The binding site on this target sets a mixed chemical problem. Greasy side chains, several tyrosines, acidic groups and an arginine lie close together, so a binder has to bury hydrophobic surface without leaving polar or charged groups unpaired. The target is the cyclophilin-like domain-containing protein from Neolewinella marina, and the binder is a nanobody of 120 residues. Every structure here is modelled, and every gain, loss or lack of change is a computed estimate, not a measurement.

Target sequence: MSPAFVLLSGWLVFGGPACAQPTGNSLSDDTDPQLSQANRTLHIGQDTFEVLLTESASTTELLSLLPLTLEMEDLHANEKYAELPRALPTSPYKPGEIQAGDVMLYGSTTLVIFYETFPTSYRYTKLGRIGNVSGLKAALGAGSVAVRLERGQ

Starting nanobody: QVQLQESGGGLVQAGGSLRLSCAASGSILDFEEMGWYRQAPGKEREQVAGITRFRKAKYADSVKGRFTISRDNDTVYLQMNSLKPEDTAVYYCAAMAFIDAYSDDTETYWGQGTQVTVSS

Here is the predicted structure of the unmutated complex.
Amino acid sequence: MSPAFVLLSGWLVFGGPACAQPTGNSLSDDTDPQLSQANRTLHIGQDTFEVLLTESASTTELLSLLPLTLEMEDLHANEKYAELPRALPTSPYKPGEIQAGDVMLYGSTTLVIFYETFPTSYRYTKLGRIGNVSGLKAALGAGSVAVRLERGQ
Amino acid sequence: QVQLQESGGGLVQAGGSLRLSCAASGSILDFEEMGWYRQAPGKEREQVAGITRFRKAKYADSVKGRFTISRDNDTVYLQMNSLKPEDTAVYYCAAMAFIDAYSDDTETYWGQGTQVTVSS
Repeated sequence: MSPAFVLLSGWLVFGGPACAQPTGNSLSDDTDPQLSQANRTLHIGQDTFEVLLTESASTTELLSLLPLTLEMEDLHANEKYAELPRALPTSPYKPGEIQAGDVMLYGSTTLVIFYETFPTSYRYTKLGRIGNVSGLKAALGAGSVAVRLERGQ
Repeated sequence: QVQLQESGGGLVQAGGSLRLSCAASGSILDFEEMGWYRQAPGKEREQVAGITRFRKAKYADSVKGRFTISRDNDTVYLQMNSLKPEDTAVYYCAAMAFIDAYSDDTETYWGQGTQVTVSS
């Protein structure tokens, strides 16, 4: 079945078959010691988790939005998602397998926190991971949950 | 091996409502998008509505405000209100997925269609 019979214009795909050639993160070489020293903390109720962000254009822009409070919704009992207040730069890839604690961007606006390990065919921009996932699933709970992502010092 | 089964079509008076549903079965994939298309006699198939895995919906201008698409995993619904004779068509469920975790190739799966007839 030819891809020509699938409408790739606007209706069914929100950047799904994005060009496999995103600009790499080569334009941002700012391994800023101040950014790498920032304590990035995810608060869920009374629980806190350390978030280890990658060094990229995407995470540089994410940090500029902090602090963020997000009402996250559950999907498939393996992830929570919320819309960011604005789009971030993207560098999509197919991980093949999600790891519990992965923090990803879907499209350019959807922040996703994974709390289960499972295979996937979706493309994401990697933002980071939660360093210690102990208690993460319990803290996130089964339904919607408010989370707060903070930049430390 | 993926099968999409539509239901909920039928005959209705103008101004009435119908709710279509479509369930996927077989070798289930994570569908990137699901949606509804329609084809009236002698016309080309056109998209009516689409919805992503994160429930972001889009609509054709001709149905905005009257139709609502929703999705629960691999089941997609179309609530059609304030139906008009020009909505008469065969309605097809469609689902799009990447072929595997390592390829950008996609495949679109189609249902067999369900007739919606709106009498004036």

Binder residues are numbered sequentially along the chain, not by an antibody scheme. In the starting design, CDR2 of the binder covers much of the site. Its Phe54 lies among the target's Leu75, Tyr81, Tyr106, Thr110 and Val112, while its Arg53 and Lys56 pair with the target's Glu79 and Glu83. In CDR3, the binder's Asp104 forms a salt bridge with the target's Arg123. The starting design is the first current lead.

## Step 1: R53N

This replacement is in CDR2. Arg53 forms a salt bridge with the target's Glu79, hydrogen-bonds to Tyr122 and Tyr124, and rests against Tyr122. R53N is predicted to be deleterious, so Arg53 stays. The model does not place Asn53 reliably enough to read its contacts. A likely reason is that asparagine gives up the positive charge and offers little surface in exchange.

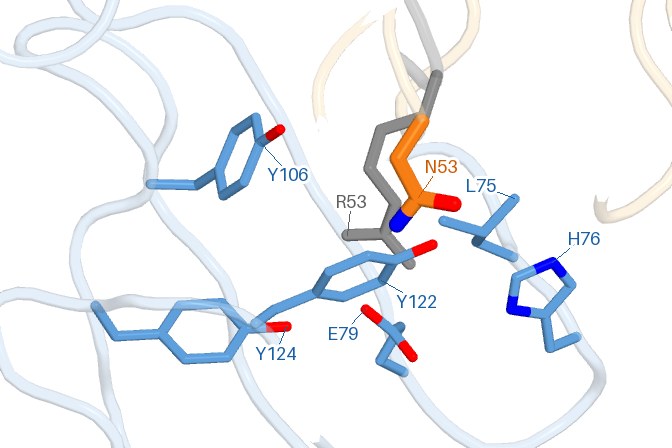
R53N in close-up, with the old side chain gray, the new one orange and the target's Leu75, His76, Glu79, Tyr106, Tyr122 and Tyr124 blue. Here and below, any dashes link polar atoms that lie close in one sampled model; the description keeps to bonds found in a majority of the models.

## Step 2: E33W and R53I

Two replacements come together. Glu33, in CDR1, only grazes the target's Trp11, Leu12, Val13 and Phe14; Arg53 has the polar contacts described above. The pair is predicted to be neutral, and the current lead is unchanged. The pose shifts: Trp33 finds no lasting contact, while Ile53 lies against Leu75 and Tyr122. Isoleucine's hydrophobic contacts may offset the lost salt bridge, though the two replacements cannot be separated.

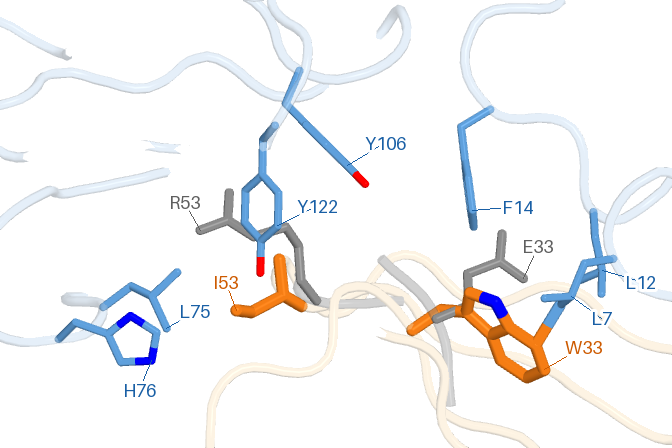
E33W and R53I in close-up, with the target's Leu7, Leu12, Phe14, Leu75, His76, Tyr106 and Tyr122.

## Step 3: F54V and D104Y

Here Phe54, at the center of the greasy patch, becomes valine, and Asp104, the salt-bridge partner of the target's Arg123, becomes tyrosine. Together they are predicted to be deleterious, and neither is kept. Neither new side chain is placed with confidence. Valine is smaller than phenylalanine and tyrosine lacks aspartate's charge, so either change could plausibly cost binding; this step does not say which matters more.

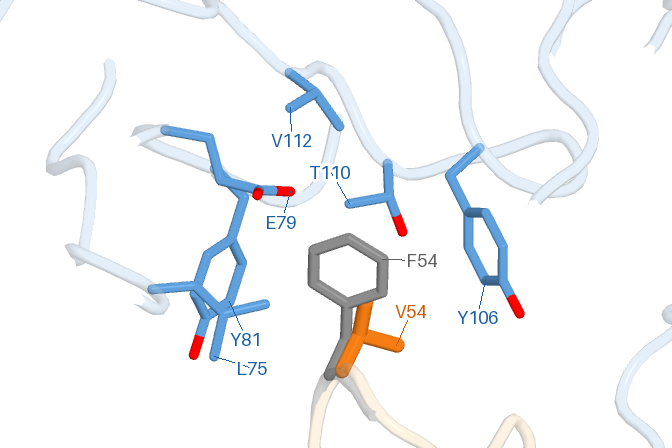
F54V laid onto the earlier design's pose, with the target's Leu75, Glu79, Tyr81, Tyr106, Thr110 and Val112.

## Step 4: E32D and R53Y

Glu32, in CDR1, hydrogen-bonds to the target's Tyr106 and rests against Tyr122. It becomes aspartate, while Arg53 becomes tyrosine. The combination is predicted to be strongly beneficial, and both replacements enter the current lead. Asp32 keeps the bond to Tyr106 and adds one from its backbone. Tyr53 lies against Leu75, His76 and Tyr122 and hydrogen-bonds to His76. The pose also shifts, bringing Phe54 against Tyr124 and Arg55 against Leu75. An aromatic ring with a polar hydroxyl plausibly suits this mixed surface, but the gain belongs to the pair.

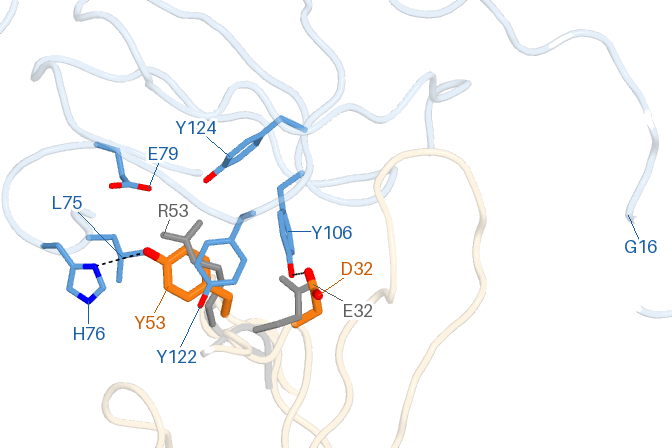
E32D and R53Y in close-up, with the target's Gly16, Leu75, His76, Glu79, Tyr106, Tyr122 and Tyr124.

## Step 5: Y53M and R55T

Both replacements are in CDR2. Tyr53 has the contacts just described, and Arg55 rests against the target's Leu75. Changing them to methionine and threonine is predicted to be strongly deleterious, so both originals remain. Met53 now lies against Tyr106, Tyr122 and Tyr124, and Thr55 gains a hydrogen bond to Tyr81. Methionine has neither ring nor hydroxyl, which may explain part of the loss; the share due to R55T is unknown.

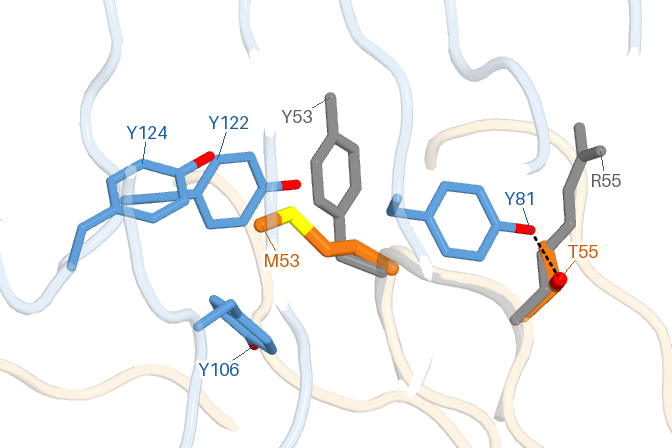
Y53M and R55T, with the old binder laid onto the new pose and the target's Tyr81, Tyr106, Tyr122 and Tyr124 drawn.

## Step 6: F54Y

A single replacement tests the central aromatic residue of CDR2. In the current lead, Phe54 lies against the target's Leu75, Glu79, Tyr81, Tyr106, Thr110, Val112 and Tyr124. F54Y is predicted to be beneficial, and Tyr54 is carried forward. It keeps all of those contacts and adds hydrogen bonds to Glu79 and Tyr124, although Arg55 loses its contact with Leu75. The added hydroxyl is the likely source of the gain, since the ring remains.

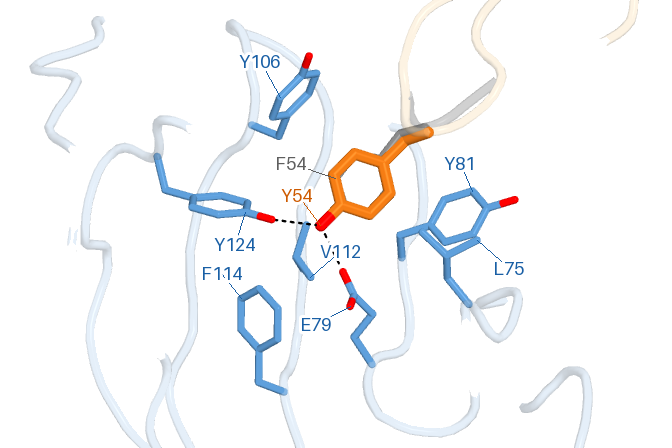
F54Y, with the old binder laid onto the new pose and the target's Leu75, Glu79, Tyr81, Tyr106, Val112, Phe114 and Tyr124 drawn.

## Step 7: Y54I and T108I

Tyr54, with the contacts just listed, becomes isoleucine. Thr108, a CDR3 residue that only grazes the target's Val6, does the same. The pair is predicted to be strongly deleterious, and the current lead stands. Ile54 retains only Leu75, Tyr106 and Thr110, while Ile108 makes no steady contact. Nearby, Tyr53 exchanges His76 for Glu79 and Tyr106, and the side chain of Asp30 bonds to the backbone of Ser121. Losing the ring and hydroxyl at position 54 is a plausible cause, though T108I is not excluded.

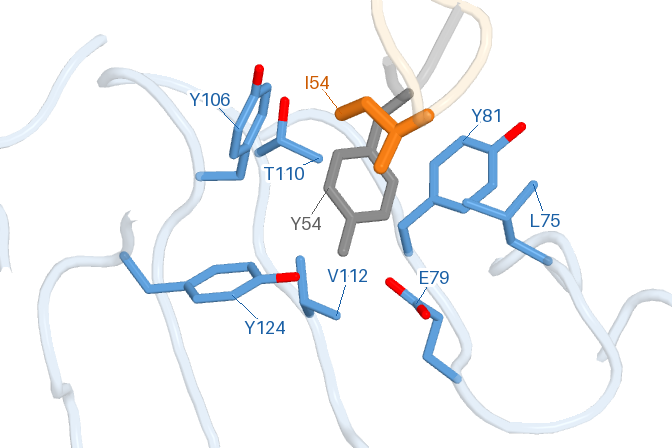
Y54I in close-up, with the target's Leu75, Glu79, Tyr81, Tyr106, Thr110, Val112 and Tyr124.

## Step 8: F98L

Phe98, in CDR3, lies against the target's Arg123, and leucine takes its place. The replacement is predicted to be strongly deleterious, so phenylalanine is retained. Leu98 still lies against Arg123, so the listed contacts do not explain the size of the loss. Leucine does lack the aromatic face that phenylalanine can offer an arginine, which may be part of the answer.

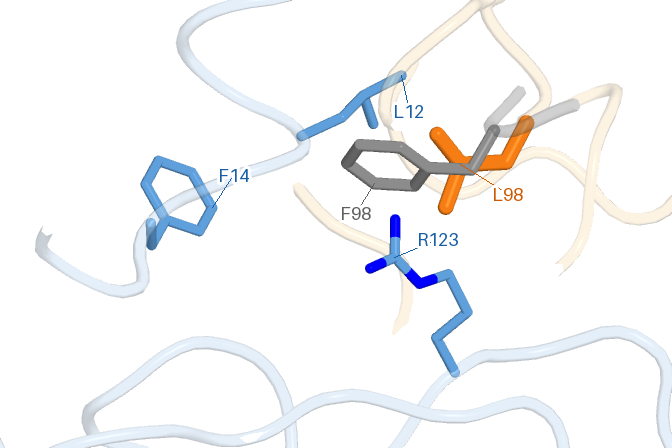
F98L in close-up, with the target's Leu12, Phe14 and Arg123.

## Step 9: K56S and K58R

Two CDR2 lysines change. Lys56 forms a salt bridge with the target's Glu83 and hydrogen-bonds to Thr109; Lys58 rests against Trp11. The pair is predicted to be neutral, and neither replacement is adopted. Ser56 scarcely reaches Glu83, and Arg58 has no steady contact. The pose shifts, with Tyr102 gaining Tyr93 while Glu33 loses Leu12 and Gln47 loses Trp11. The contacts alone do not explain why so many losses carry no predicted penalty.

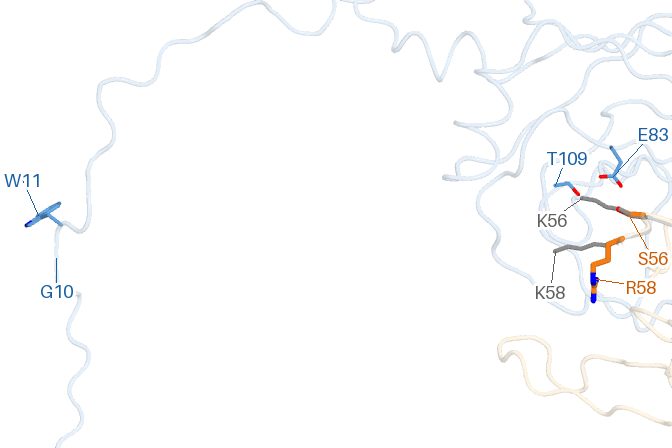
K56S and K58R in close-up, with the target's Gly10, Trp11, Glu83 and Thr109.

## Step 10: Y53K

Tyr53 is replaced alone. It lies against the target's Leu75, His76 and Tyr122 and hydrogen-bonds to His76. Lysine here is predicted to be deleterious, leaving the current lead as it was. Lys53 keeps Leu75 and Tyr122 and bonds to Tyr124, but loses His76. In the shifted pose, Glu33 also loses Leu12 and Gln47 loses Trp11. The missing aromatic ring is a likely reason.

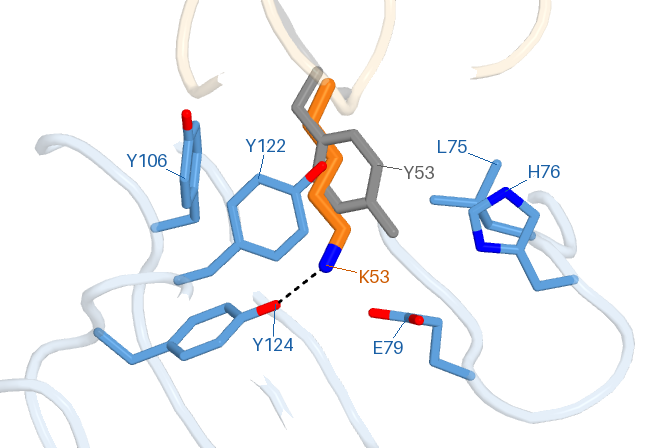
Y53K in close-up, with the target's Leu75, His76, Glu79, Tyr106, Tyr122 and Tyr124.

## Step 11: D32M and K56N

Asp32 hydrogen-bonds to the target's Tyr106 through both side chain and backbone, and Lys56 holds Glu83 and Thr109. They become methionine and asparagine. Together these replacements are predicted to be strongly deleterious, and both are dropped. Met32 keeps only the backbone bond. Asn56 bonds to Glu83 and Thr110, and the shifted pose loses Asp30's bond to Ser121. Methionine cannot replace the hydrogen bond of aspartate's side chain, a probable but unisolated contributor.

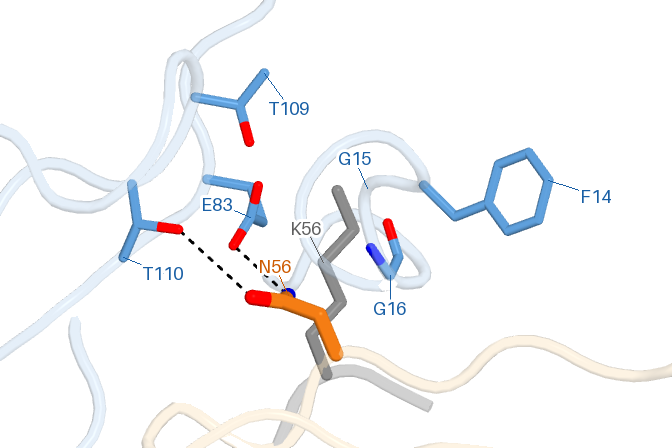
K56N in close-up, with the target's Phe14, Gly15, Gly16, Glu83, Thr109 and Thr110.

## Step 12: F31V

Phe31, in CDR1, only skims the target's Tyr122. Valine in its place is predicted to be deleterious, and phenylalanine stays. Val31 skims Tyr122 in the same way, but the pose shifts: Asp32 loses its backbone bond to Tyr106, Glu33 loses Leu12 and Gln47 loses Trp11. The smaller side chain may support the loop less well, an effect its direct contacts would not show.

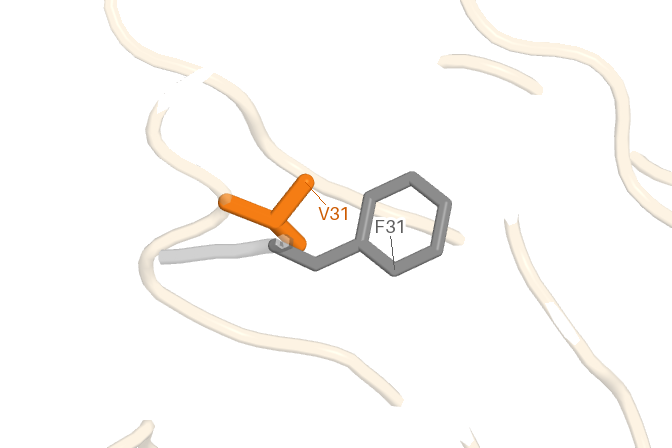
F31V in close-up, where no target residue is close enough to be drawn.

## Step 13: Y54M and A101E

Tyr54 becomes methionine, and Ala101, a CDR3 residue resting against the target's Lys94, becomes glutamate. This pair is predicted to be strongly deleterious, so the current lead keeps both originals. Met54 still covers Leu75, Tyr81, Tyr106, Thr110 and Val112, but loses Glu79 and Tyr124, along with both hydrogen bonds. Glu101 remains against Lys94, while Tyr53 gains Tyr106 and Tyr102 gains Tyr93. Methionine's lack of a hydroxyl fits the loss, without ruling out a cost from A101E.

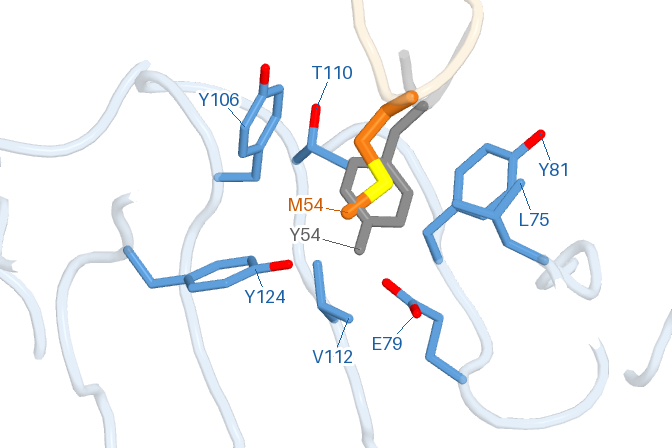
Y54M in close-up, with the target's Leu75, Glu79, Tyr81, Tyr106, Thr110, Val112 and Tyr124.

## Step 14: E33D and A97S

Glu33 rests against the target's Leu8 and Leu12, whereas Ala97, in CDR3, has no steady contact with the target. Their replacement by aspartate and serine is predicted to be beneficial, and both join the current lead. Asp33 only grazes Leu12, Val13 and Tyr106, and Ser97 still touches nothing steadily. Elsewhere, the backbones of Phe31 and Ala101 gain hydrogen bonds to Tyr122 and Arg123. Those bonds may help, but the contacts do not settle which replacement matters.

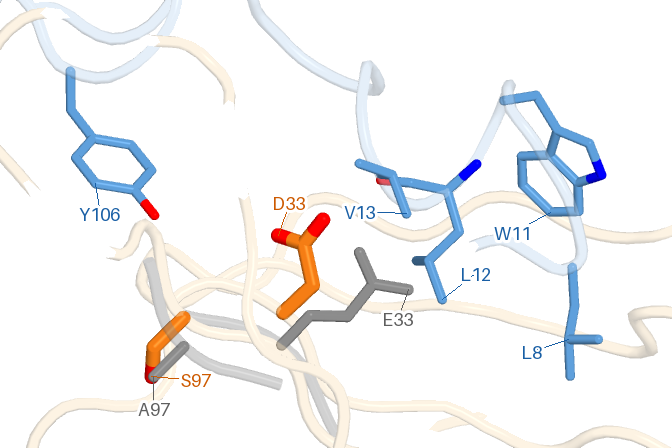
E33D and A97S in close-up, with the target's Leu8, Trp11, Leu12, Val13 and Tyr106.

## Step 15: D30Y and T106Y

Asp30, in CDR1, hydrogen-bonds to the target's Ser121 and rests against Ser121 and Tyr122. The binder's Thr106, in CDR3, has no steady contact. Changing both to tyrosine is predicted to be deleterious, and neither is kept. Tyr30 still lies against Ser121 and Tyr122 but loses the hydrogen bond, which may account for some of the cost. The binder's new Tyr106 just grazes Phe14, and the backbone of Asp100 gains a bond to Arg123.

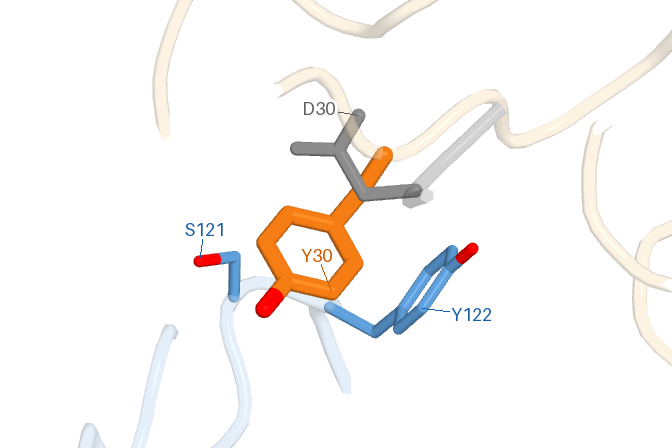
D30Y in close-up, with the target's Ser121 and Tyr122.

## Step 16: D30Y

The same CDR1 replacement is now made alone, again removing the aspartate that bonds to the target's Ser121. By itself, D30Y is predicted to be strongly deleterious, and Asp30 remains. Tyr30 touches only Tyr122. With the shift in pose, Asp32 loses its backbone bond to Tyr106 and Ala101 loses Tyr93. The lost polar contact with Ser121 is again a likely factor, and T106Y is not needed to explain the earlier loss.

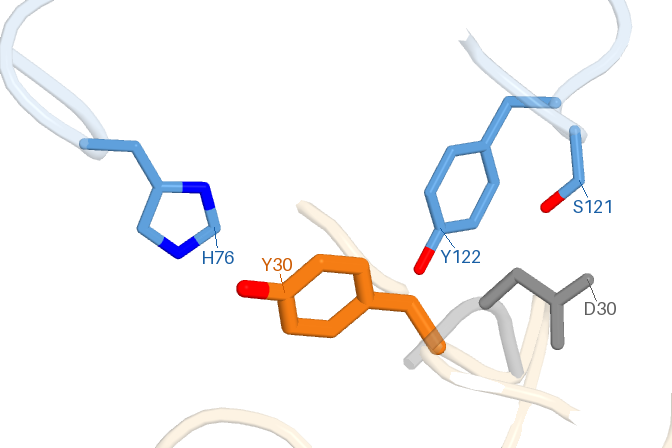
D30Y in close-up, with the target's His76, Ser121 and Tyr122.

## Step 17: D33E

Asp33, which only grazes the target's Leu12, Val13 and Tyr106, returns to glutamate while Ser97 stays. This is predicted to be neutral, and the current lead keeps aspartate. Glu33 now rests against Trp11. Phe31 loses its backbone bond to Tyr122 and Ala101 loses Lys94, while the backbone of Asp100 gains a bond to Arg123. Both side chains carry the same charge, which may be why the exchange matters little.

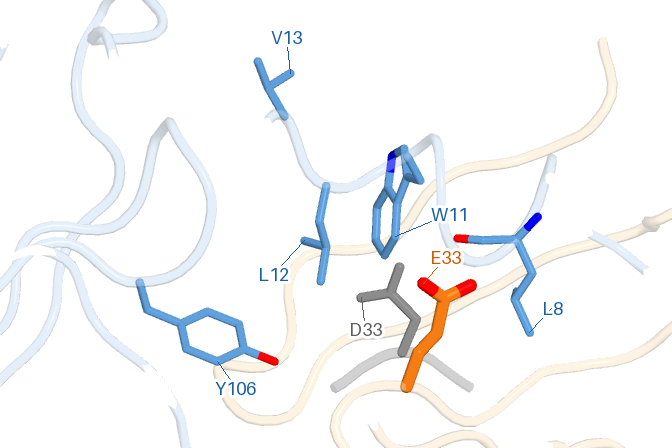
D33E in close-up, with the target's Leu8, Trp11, Leu12, Val13 and Tyr106.

## Step 18: I28D and D33E

Glutamate returns at position 33 together with a change at Ile28, a CDR1 residue without steady target contact. The pair is predicted to be neutral, and neither replacement is carried forward. Asp28 and Glu33 both lack steady contacts. The pose shifts, trading Phe31's backbone bond to Tyr122 for one from Ile99 to Lys94. With position 28 away from the interface, a small effect is unsurprising.

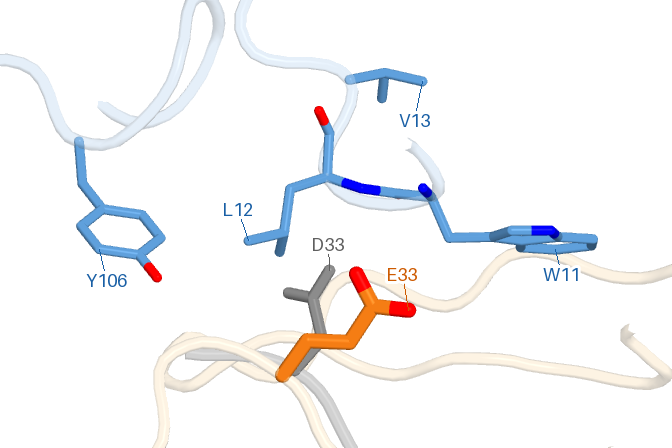
D33E in close-up, with the target's Trp11, Leu12, Val13 and Tyr106.

## The overall best design

The best design is the lead from step 14, carrying E32D, E33D, R53Y, F54Y and A97S. It is predicted to be strongly beneficial relative to the start, with a confidently modelled interface.

Final nanobody: QVQLQESGGGLVQAGGSLRLSCAASGSILDFDDMGWYRQAPGKEREQVAGITYYRKAKYADSVKGRFTISRDNDTVYLQMNSLKPEDTAVYYCAAMSFIDAYSDDTETYWGQGTQVTVSS

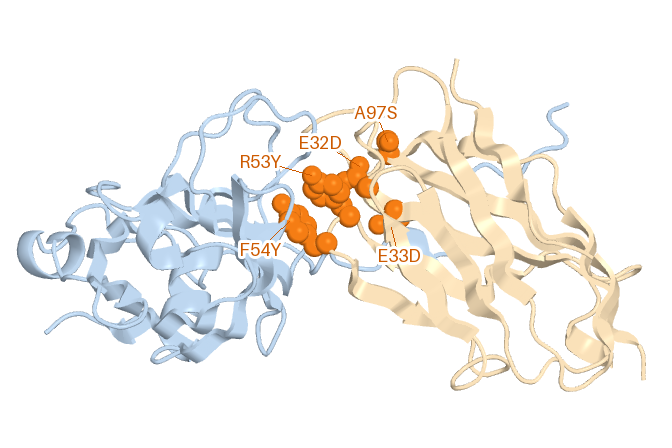
The whole final complex, with the target pale blue, the binder pale orange and the side chains that differ from the start shown as orange spheres.

## What this target wants from a binder

The predictions favor a CDR2 centered on two tyrosines. At position 54, a large aromatic ring suits the patch around the target's Leu75, Tyr106 and Val112, and a hydroxyl that reaches Glu79 and Tyr124 improves on phenylalanine. Valine, isoleucine and methionine all fare worse there, though each was tested with a second replacement. At position 53, tyrosine suits Leu75, His76 and Tyr122. Lysine alone is worse than tyrosine, and methionine is too when paired with R55T. Tyrosine's advantage over the original arginine was seen only alongside E32D.

In CDR1, the predictions favor aspartate at position 30, near Ser121, and phenylalanine at 31. An acid at position 32 can bond to the target's Tyr106; methionine looks poor there, but was tested only with K56N. In CDR3, Phe98 is worth keeping beside Arg123. Asp104 pairs with that same arginine, but its importance is less certain because D104Y was tested only with F54V.

Other positions look more forgiving. Aspartate and glutamate are interchangeable at 33, and the lysines at 56 and 58 tolerate joint replacement by serine and arginine. The value of Ser97 remains unresolved. Above all, the predictions advise against trading the central tyrosines for flexible or purely aliphatic side chains, and against removing the aspartate at position 30.